# Redesigning a nanobody against a bacterial 4a-hydroxytetrahydrobiopterin dehydratase

The binder covers a patch of bacterial 4a-hydroxytetrahydrobiopterin dehydratase formed by one face of a helix, a short loop and the edge of a β-strand. This surface offers hydrophobic side chains, charged groups and exposed backbone. The binder is a 124-residue nanobody, numbered sequentially along its chain and not by an antibody scheme. All structures here are computed, and every effect is calculated from the modelled interface, not measured.

Target sequence: MGTEIAAGCPDGWEERGKPLSWTRRFSFPDYAATRSFLDRLTELSEEFDYYPNLNFARDYVVVAVQFDGDQMDARLAEYAHAAQAAYAAAE

Starting nanobody: QVQLVESGGGLVQAGGSLKVSCAASGRFIRLREIAWFRQAPGKEREFVSGINSDGSTDYADSVKGRFTISRDNTKNTVSLQMDSLKPEDTAVYYCAAVQFRISNIGNSFGYLYWGQGTQVTVSS

Backbone model:
Amino acid sequence: MGTEIAAGCPDGWEERGKPLSWTRRFSFPDYAATRSFLDRLTELSEEFDYYPNLNFARDYVVVAVQFDGDQMDARLAEYAHAAQAAYAAAE
Amino acid sequence: QVQLVESGGGLVQAGGSLKVSCAASGRFIRLREIAWFRQAPGKEREFVSGINSDGSTDYADSVKGRFTISRDNTKNTVSLQMDSLKPEDTAVYYCAAVQFRISNIGNSFGYLYWGQGTQVTVSS
Repeated sequence: MGTEIAAGCPDGWEERGKPLSWTRRFSFPDYAATRSFLDRLTELSEEFDYYPNLNFARDYVVVAVQFDGDQMDARLAEYAHAAQAAYAAAE
Repeated sequence: QVQLVESGGGLVQAGGSLKVSCAASGRFIRLREIAWFRQAPGKEREFVSGINSDGSTDYADSVKGRFTISRDNTKNTVSLQMDSLKPEDTAVYYCAAVQFRISNIGNSFGYLYWGQGTQVTVSS
């Protein structure tokens, strides 16, 4: 019996329980790059109809995806993977 | 695109009251956090008060009990009622907003849209 979850926690993210959440810090060389990523997150948030909790400043964004009911949700999991892909494409 | 415009600043005597307002154009309903910051000459910009889209509010300790933030979705405005004003409240007051829920509401870098500011001067 397989135990693989197709939309598990992406590499580079930290999984936390109570409540279940995935968190990652994204770092940038300056505010222009940080803002470009935030604009990209805005587009993704509109697409997925999901707005994560953020902590950000001039050169970083911490994204926290919190799952309702302490259970993984495929839509929110896809959001986390898309955010990571958007960061990687900008590098 | 969102534009924020502050109004209602002016000169008032200590102990008086003043209301500043922030009018938003564009997608007001999508703004998850809207806050007032202020900056006095020679000082860093500081958080004054914030309101999120679910109606919950927060205040800097220096203004609690004297200032009241409110949000009017029909007028696309956020207002700050300032009572019992003190000379140390003298500053340019800025409206700021962001479409994400943010963990550090007091950090000015957490806000993506800013108004031009409105001057509040409290005379002794």

In the starting model, CDR3 provides most of the contact, reaching both helix and strand, while binder R30 in CDR1 forms a salt bridge with target E46. Each mutant is built on and compared with the reference, the best design so far. All changes are in the binder.

## R30G/Y111R

R30G/Y111R is predicted to impair binding severely. Glycine removes the CDR1 side chain that pairs with target E46, and arginine puts a charge at a CDR3 position where tyrosine has no steady target contact. The mutant cannot be placed reliably on the target, so neither change can be singled out.

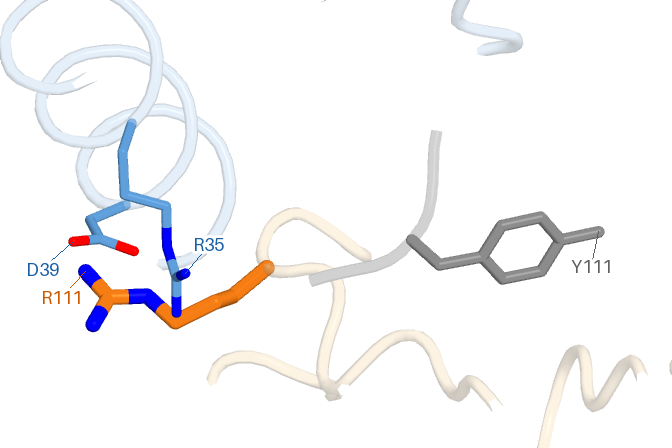
Y111R overlaid on the reference pose near target R35 and D39, with the old side chain gray, the new one orange and target residues blue. Here and below, any dashes link polar atoms that lie close in one sampled model; the text counts only contacts that most of the models share.

## F100V/N104H

With F100V/N104H, predicted affinity falls sharply. Binder F100 in CDR3 sits among target L41, T42, Y51, P52 and L54, between helix and strand, whereas binder N104 has no consistent partner. No dependable pose emerges, but valine is plausibly too short to fill the ring's place.

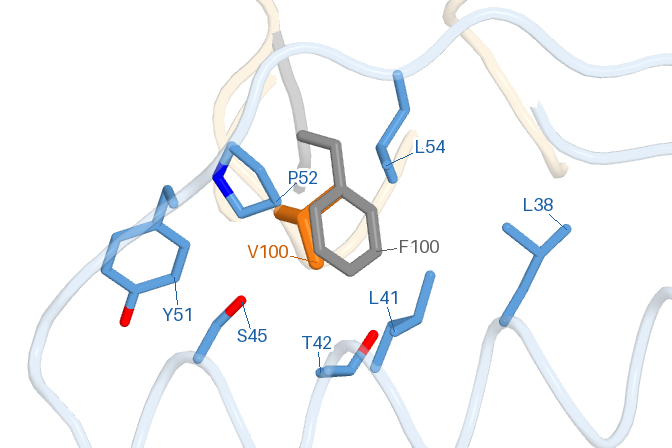
F100V among target L41, T42, Y51, P52 and L54.

## I102V/Y111R

I102V/Y111R comes out far behind in the prediction, with an uncertain pose. Valine trims a methyl group from a CDR3 side chain that rests against target F56. Y111R has now appeared in two heavily disfavored mutants, which casts suspicion on it without clearing its companions.

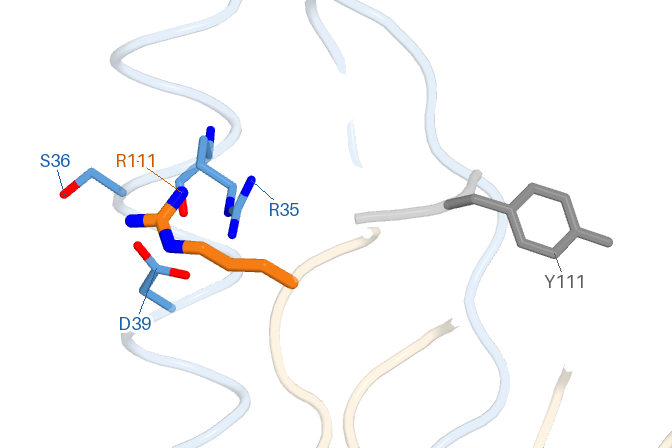
Y111R overlaid on the reference pose near target R35, S36 and D39.

## F100Y/S103G

F100Y/S103G is predicted to weaken binding. Tyrosine adds a hydroxyl to the ring lodged between helix and strand, and glycine replaces a serine that only grazes target L54 and N55. A polar tip in a largely hydrophobic site or a looser CDR3 could be responsible; the model is too uncertain to say.

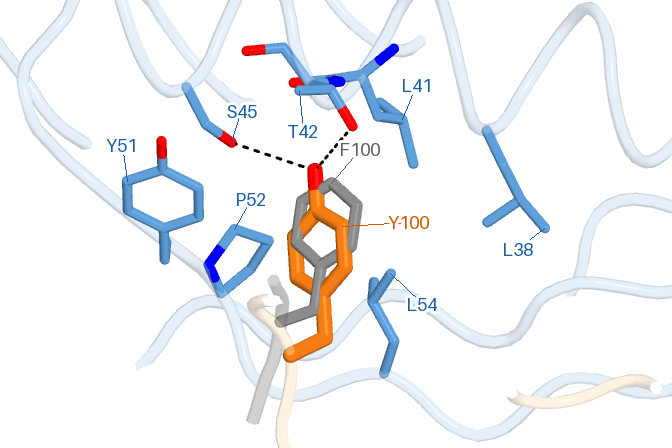
F100Y beside target L41, T42, S45, Y51, P52 and L54.

## F109R/Y113F

The calculation disfavors F109R/Y113F. Binder F109 lies against target A57 and R58, while binder Y113 just brushes target R35. An arginine at 109 might be repelled by target R58, although without a trustworthy pose this remains conjecture.

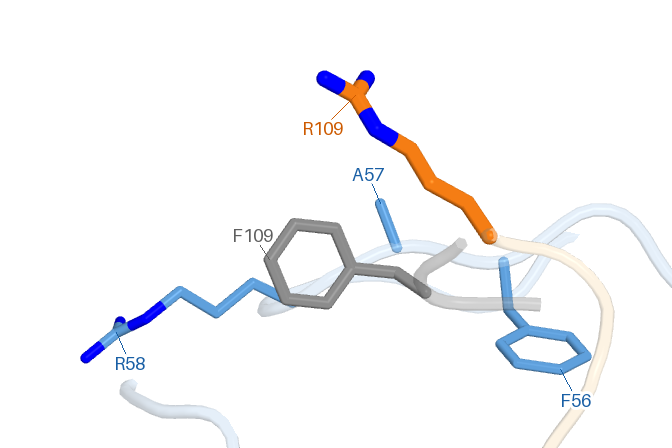
F109R next to target F56, A57 and R58.

## N104E/Y111N

Predicted affinity drops steeply for N104E/Y111N, and the model settles on no clear arrangement. Neither original residue holds a steady target contact, so lost contacts do not explain the result. The added charge or the missing ring may instead disturb the shape of CDR3.

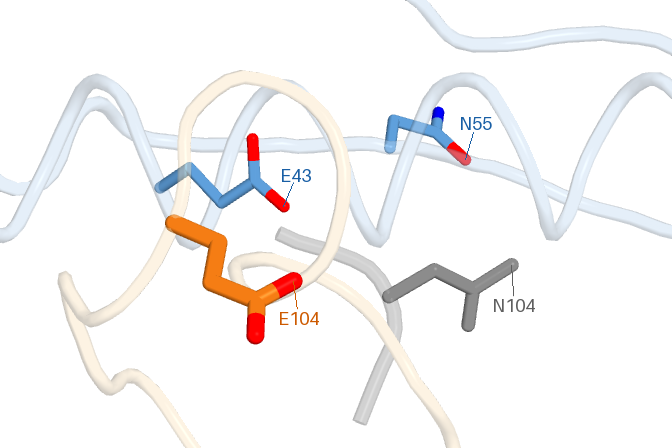
N104E overlaid on the reference pose, with target E43 and N55.

## R30S/G110N

R30S/G110N leaves predicted binding essentially unchanged. Serine gives up the salt bridge to target E46. Meanwhile, where binder G110 only skims target F56, asparagine leans on that residue and hydrogen-bonds to its backbone. The gain may offset the loss, or both may be minor. The starting design remains the reference.

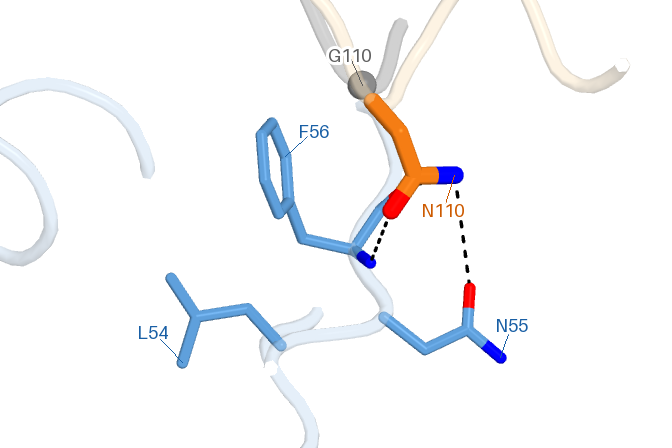
G110N beside target L54, N55 and F56.

## F100N/Y111E

F100N/Y111E is strongly disfavored by the calculation and yields no credible pose. Two CDR3 rings give way to polar side chains. Asparagine is a poor chemical match for target L41, P52 and L54, which surround binder F100, but the change at 111 could contribute as well.

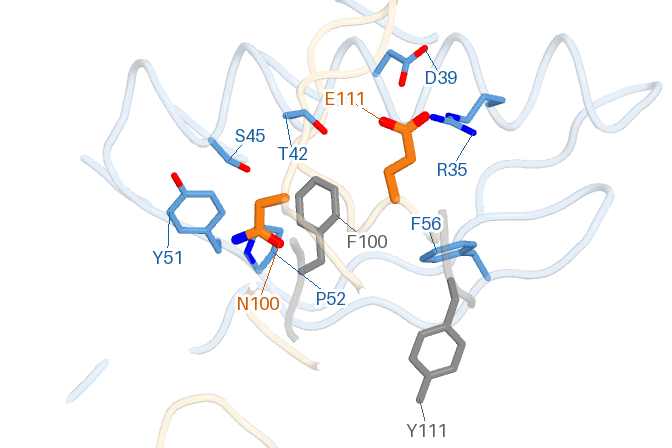
F100N/Y111E overlaid on the reference pose, with target R35, D39, T42, Y51, P52 and F56.

## Q99R/R101G

Q99R/R101G comes out level with the reference in the prediction and is not retained. Binder Q99 hydrogen-bonds to target T42; arginine instead forms a salt bridge with target E46 and both touches and hydrogen-bonds to target Y51. Glycine at 101 keeps the backbone hydrogen bond to target L54 and adds one to P52, while binder R32 gains a bond to the backbone of target Y51. New polar contacts need not bring a net gain, perhaps because they displace bonds to water.

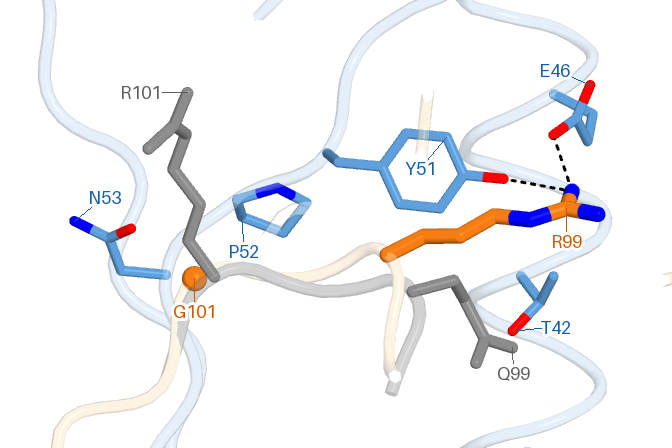
Q99R/R101G with target T42, E46, Y51, P52 and N53.

## R30N/V98W

R30N/V98W is predicted to weaken binding greatly, leaving the pose unresolved. Asparagine cannot form the salt bridge with target E46, but R30S/G110N tolerates that loss. The likelier cause is tryptophan, which may be too bulky for a CDR3 position where valine lightly touches target F56.

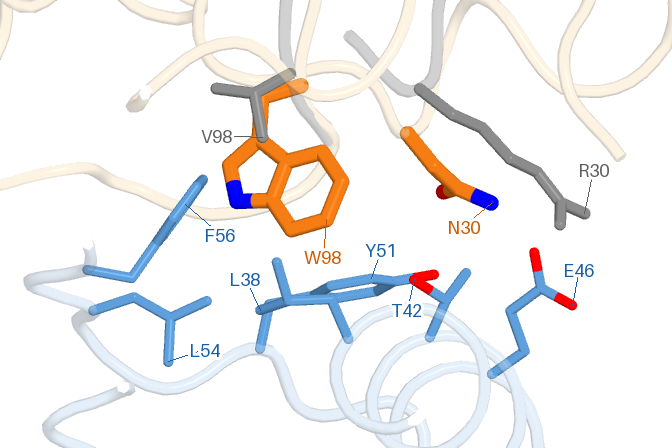
R30N/V98W with target L38, T42, E46, Y51, L54 and F56.

## F28K/R30S

F28K/R30S is predicted to improve binding and becomes the reference. Neither phenylalanine nor lysine at CDR1 position 28 makes a steady target contact, and serine again gives up the interaction with target E46, so these contacts do not account for the gain. In the new model, binder R27 forms a salt bridge with target E46, suggesting that CDR1 can serve this acidic residue from another position.

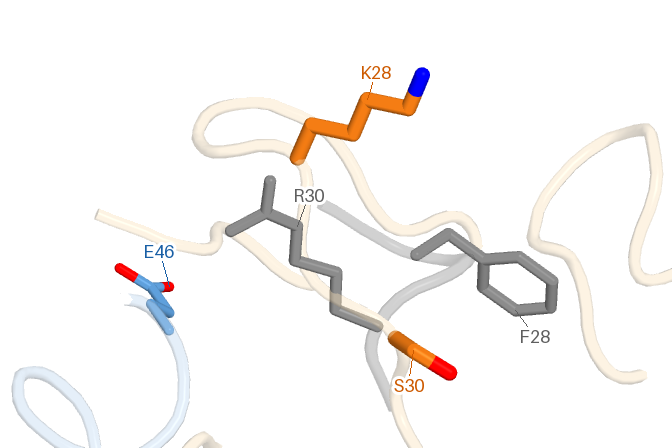
F28K/R30S near target E46.

## R101P/F109I

Predicted affinity holds steady with R101P/F109I, so the reference stands. Proline preserves the backbone hydrogen bond to target L54 and nestles against target Y51, P52 and N53. Isoleucine at 109 keeps contact with target A57 but loses the phenylalanine's reach to target Y31 and R58. The two effects may cancel.

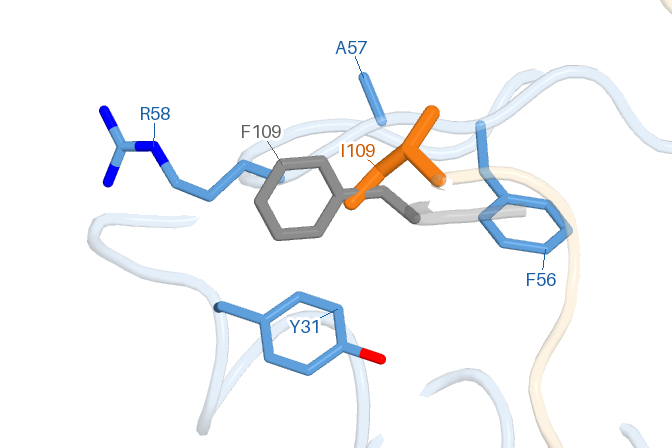
F109I beside target Y31, F56, A57 and R58.

## F100Y/S103T

F100Y/S103T comes out behind in the prediction. Tyrosine keeps the ring's contacts and adds hydrogen bonds to target S45 and to the backbone of target L41 and T42. Threonine retains the serine's hydrogen bond to target N55 but loses its backbone pairing with target L54. That loss may be costly, or the hydroxyl's new bonds may not repay its burial; the latter would also fit F100Y/S103G.

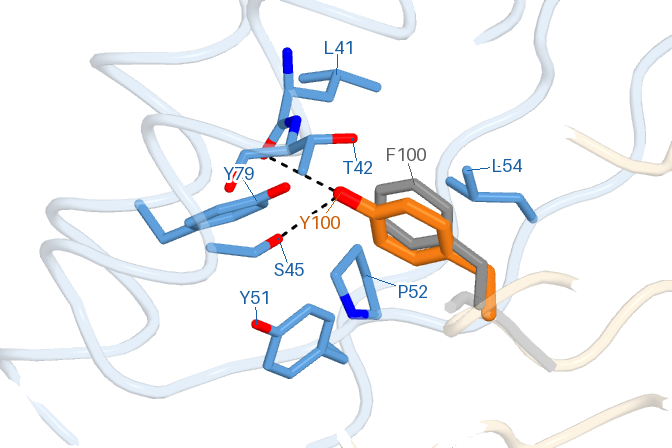
F100Y among target L41, T42, S45, Y51, P52, L54 and Y79.

## R27I/R101W

R27I/R101W is predicted to impair binding heavily, and no well-defined complex results. Isoleucine removes the charge that now pairs with target E46. Tryptophan adds a large, rigid ring at the position whose backbone bonds to target L54. Either the lost salt bridge or crowding at the strand edge could explain the decline.

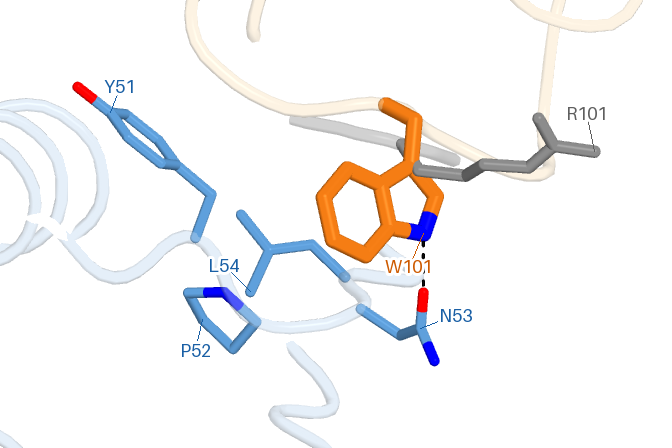
R101W next to target Y51, P52, N53 and L54.

## F109Q/Y111I

For F109Q/Y111I, predicted affinity falls a long way and the placement becomes unreliable. Glutamine replaces the ring lying against target Y31, A57 and R58. Isoleucine replaces a tyrosine that makes only glancing contact with target F56, so hydrophobicity alone may not be enough at position 111.

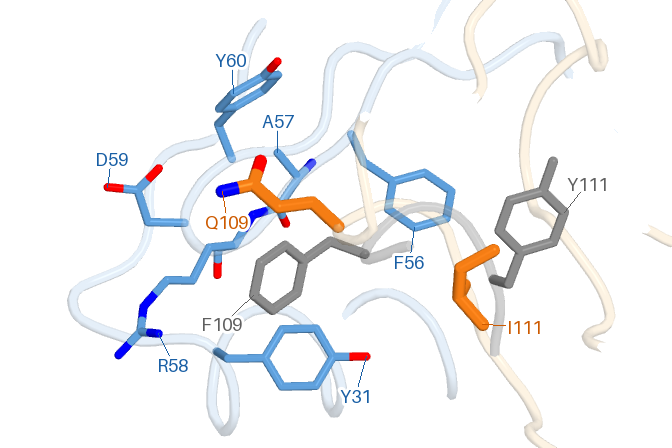
F109Q/Y111I overlaid on the reference pose, with target Y31, F56, A57, R58, D59 and Y60.

## R32N/R101P

The calculation favors R32N/R101P, which is carried forward as the reference. Asparagine in CDR1 gives up the arginine's contact with target Y51. Proline again fits against target Y51, P52 and N53 while keeping the backbone bond to L54, and its ring may hold CDR3 in a suitable shape. Since R101P/F109I is neutral, either F109I masks a benefit from proline or R32N contributes here.

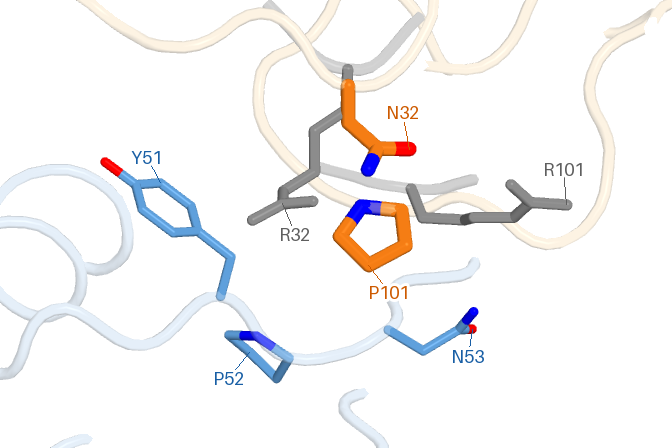
R32N/R101P with target Y51, P52 and N53.

## L31I/Q99L

L31I/Q99L is predicted to weaken binding substantially. Binder position 31 has no steady target contact with either side chain. Leucine at 99 touches target T42 but loses the glutamine's hydrogen bond to it and its contact with target Y51; binder S103 also loses a hydrogen bond to target N53. New contacts of binder I29, S30 and F100 with target E46, Y51 and S45, respectively, appear not to compensate. Position 99 may prefer a polar side chain, though L31I could also reshape CDR1.

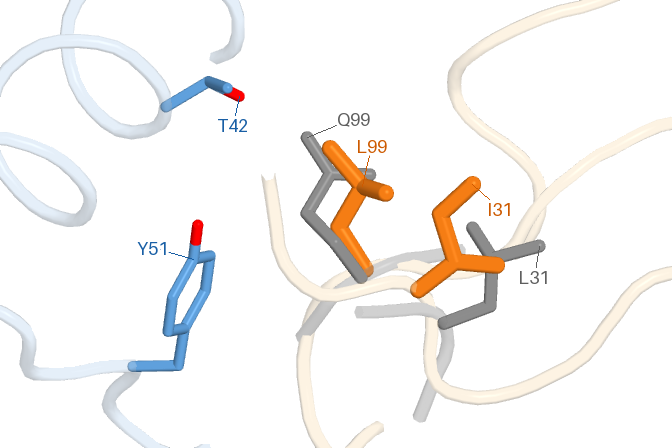
L31I/Q99L with target T42 and Y51.

## V98I/G110Q

V98I/G110Q is predicted to strengthen binding and becomes the reference. Isoleucine maintains the valine's contact with target F56. Glutamine, replacing a glycine that scarcely meets the target, hydrogen-bonds to target N55 and the backbone of F56. Binder F100 gains contact with target S45, while binder Q99 loses its hydrogen bond to target T42 and binder F109 leaves target A57. The amide's bonds are a plausible source of the gain, but its effect is not separated from V98I.

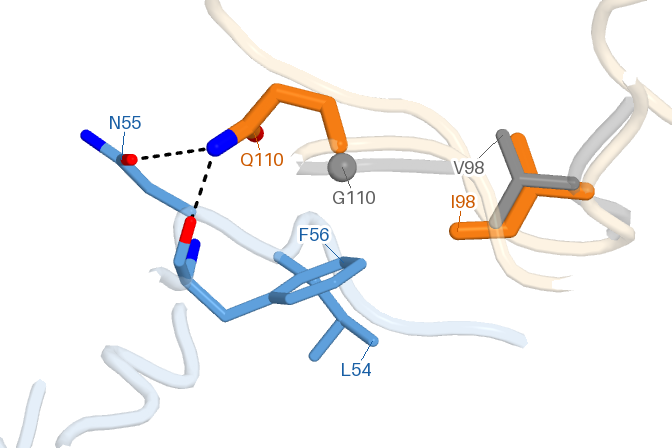
V98I/G110Q beside target L54, N55 and F56.

## F100N/Y111F

F100N/Y111F falls far behind the reference in the prediction, with no convincing pose. Asparagine removes the ring held among target L41, T42, S45, Y51, P52 and L54. Phenylalanine only deletes a hydroxyl from a residue at the fringe of target F56. F100N is the more drastic change, yet every mutant altered at 111 also fares poorly, so the cause stays open.

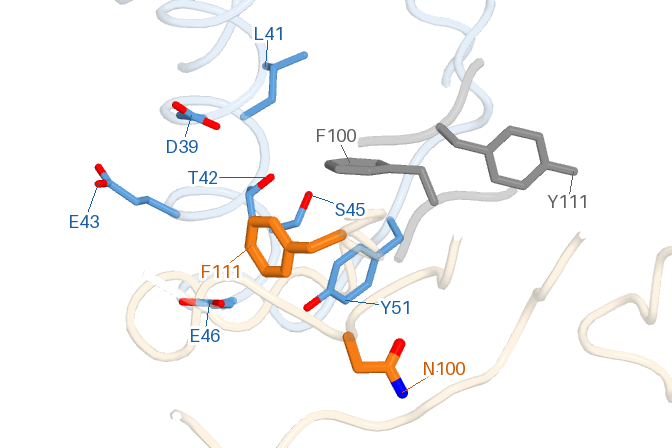
F100N/Y111F overlaid on the reference pose, with target D39, L41, T42, S45, E46 and Y51.

## The resulting design

The best design carries F28K/R30S/R32N/V98I/R101P/G110Q. It comes out far ahead of the starting nanobody in the prediction, although its modelled interface is only moderately confident.

Final nanobody: QVQLVESGGGLVQAGGSLKVSCAASGRKISLNEIAWFRQAPGKEREFVSGINSDGSTDYADSVKGRFTISRDNTKNTVSLQMDSLKPEDTAVYYCAAIQFPISNIGNSFQYLYWGQGTQVTVSS

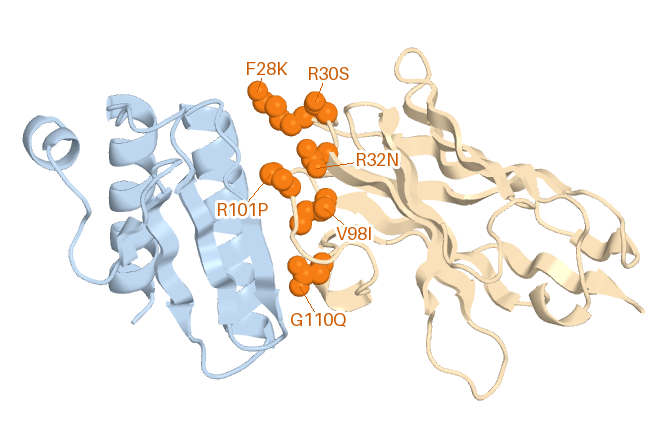
The final complex, with the target pale blue, the binder pale orange and side chains that differ from the start as orange spheres.

## What this target wants from a binder

The predictions favor a hydrophobic anchor between helix and strand. Binder F100 supplies it, surrounded by target L41, T42, S45, Y51, P52 and L54. Binder I98 and L112 add medium-sized aliphatic side chains against target F56, and L112, never varied, also contacts target L38 and hydrogen-bonds through its backbone to target R35.

Along the strand, the favored pattern is hydrogen bonding from backbone and neutral polar side chains. Binder P101 and S103 pair with the backbone of target L54, S103 also bonds to target N53, and binder Q110 reaches target N55 and the backbone of F56. Polar binder Q99 rests against target Y51. Target E46 suits nearby basic residues, here binder R27 in a salt bridge and K28 alongside.

The calculations argue against replacing binder F100 or Y111, even though the latter hardly meets the target. They also disfavor mutants with tryptophan at 98 or 101, leucine at 99, glycine or threonine at 103, a polar residue at 109, or isoleucine in place of R27. Because every change is made in a pair, these are inferences about individual positions, and actual binding remains untested.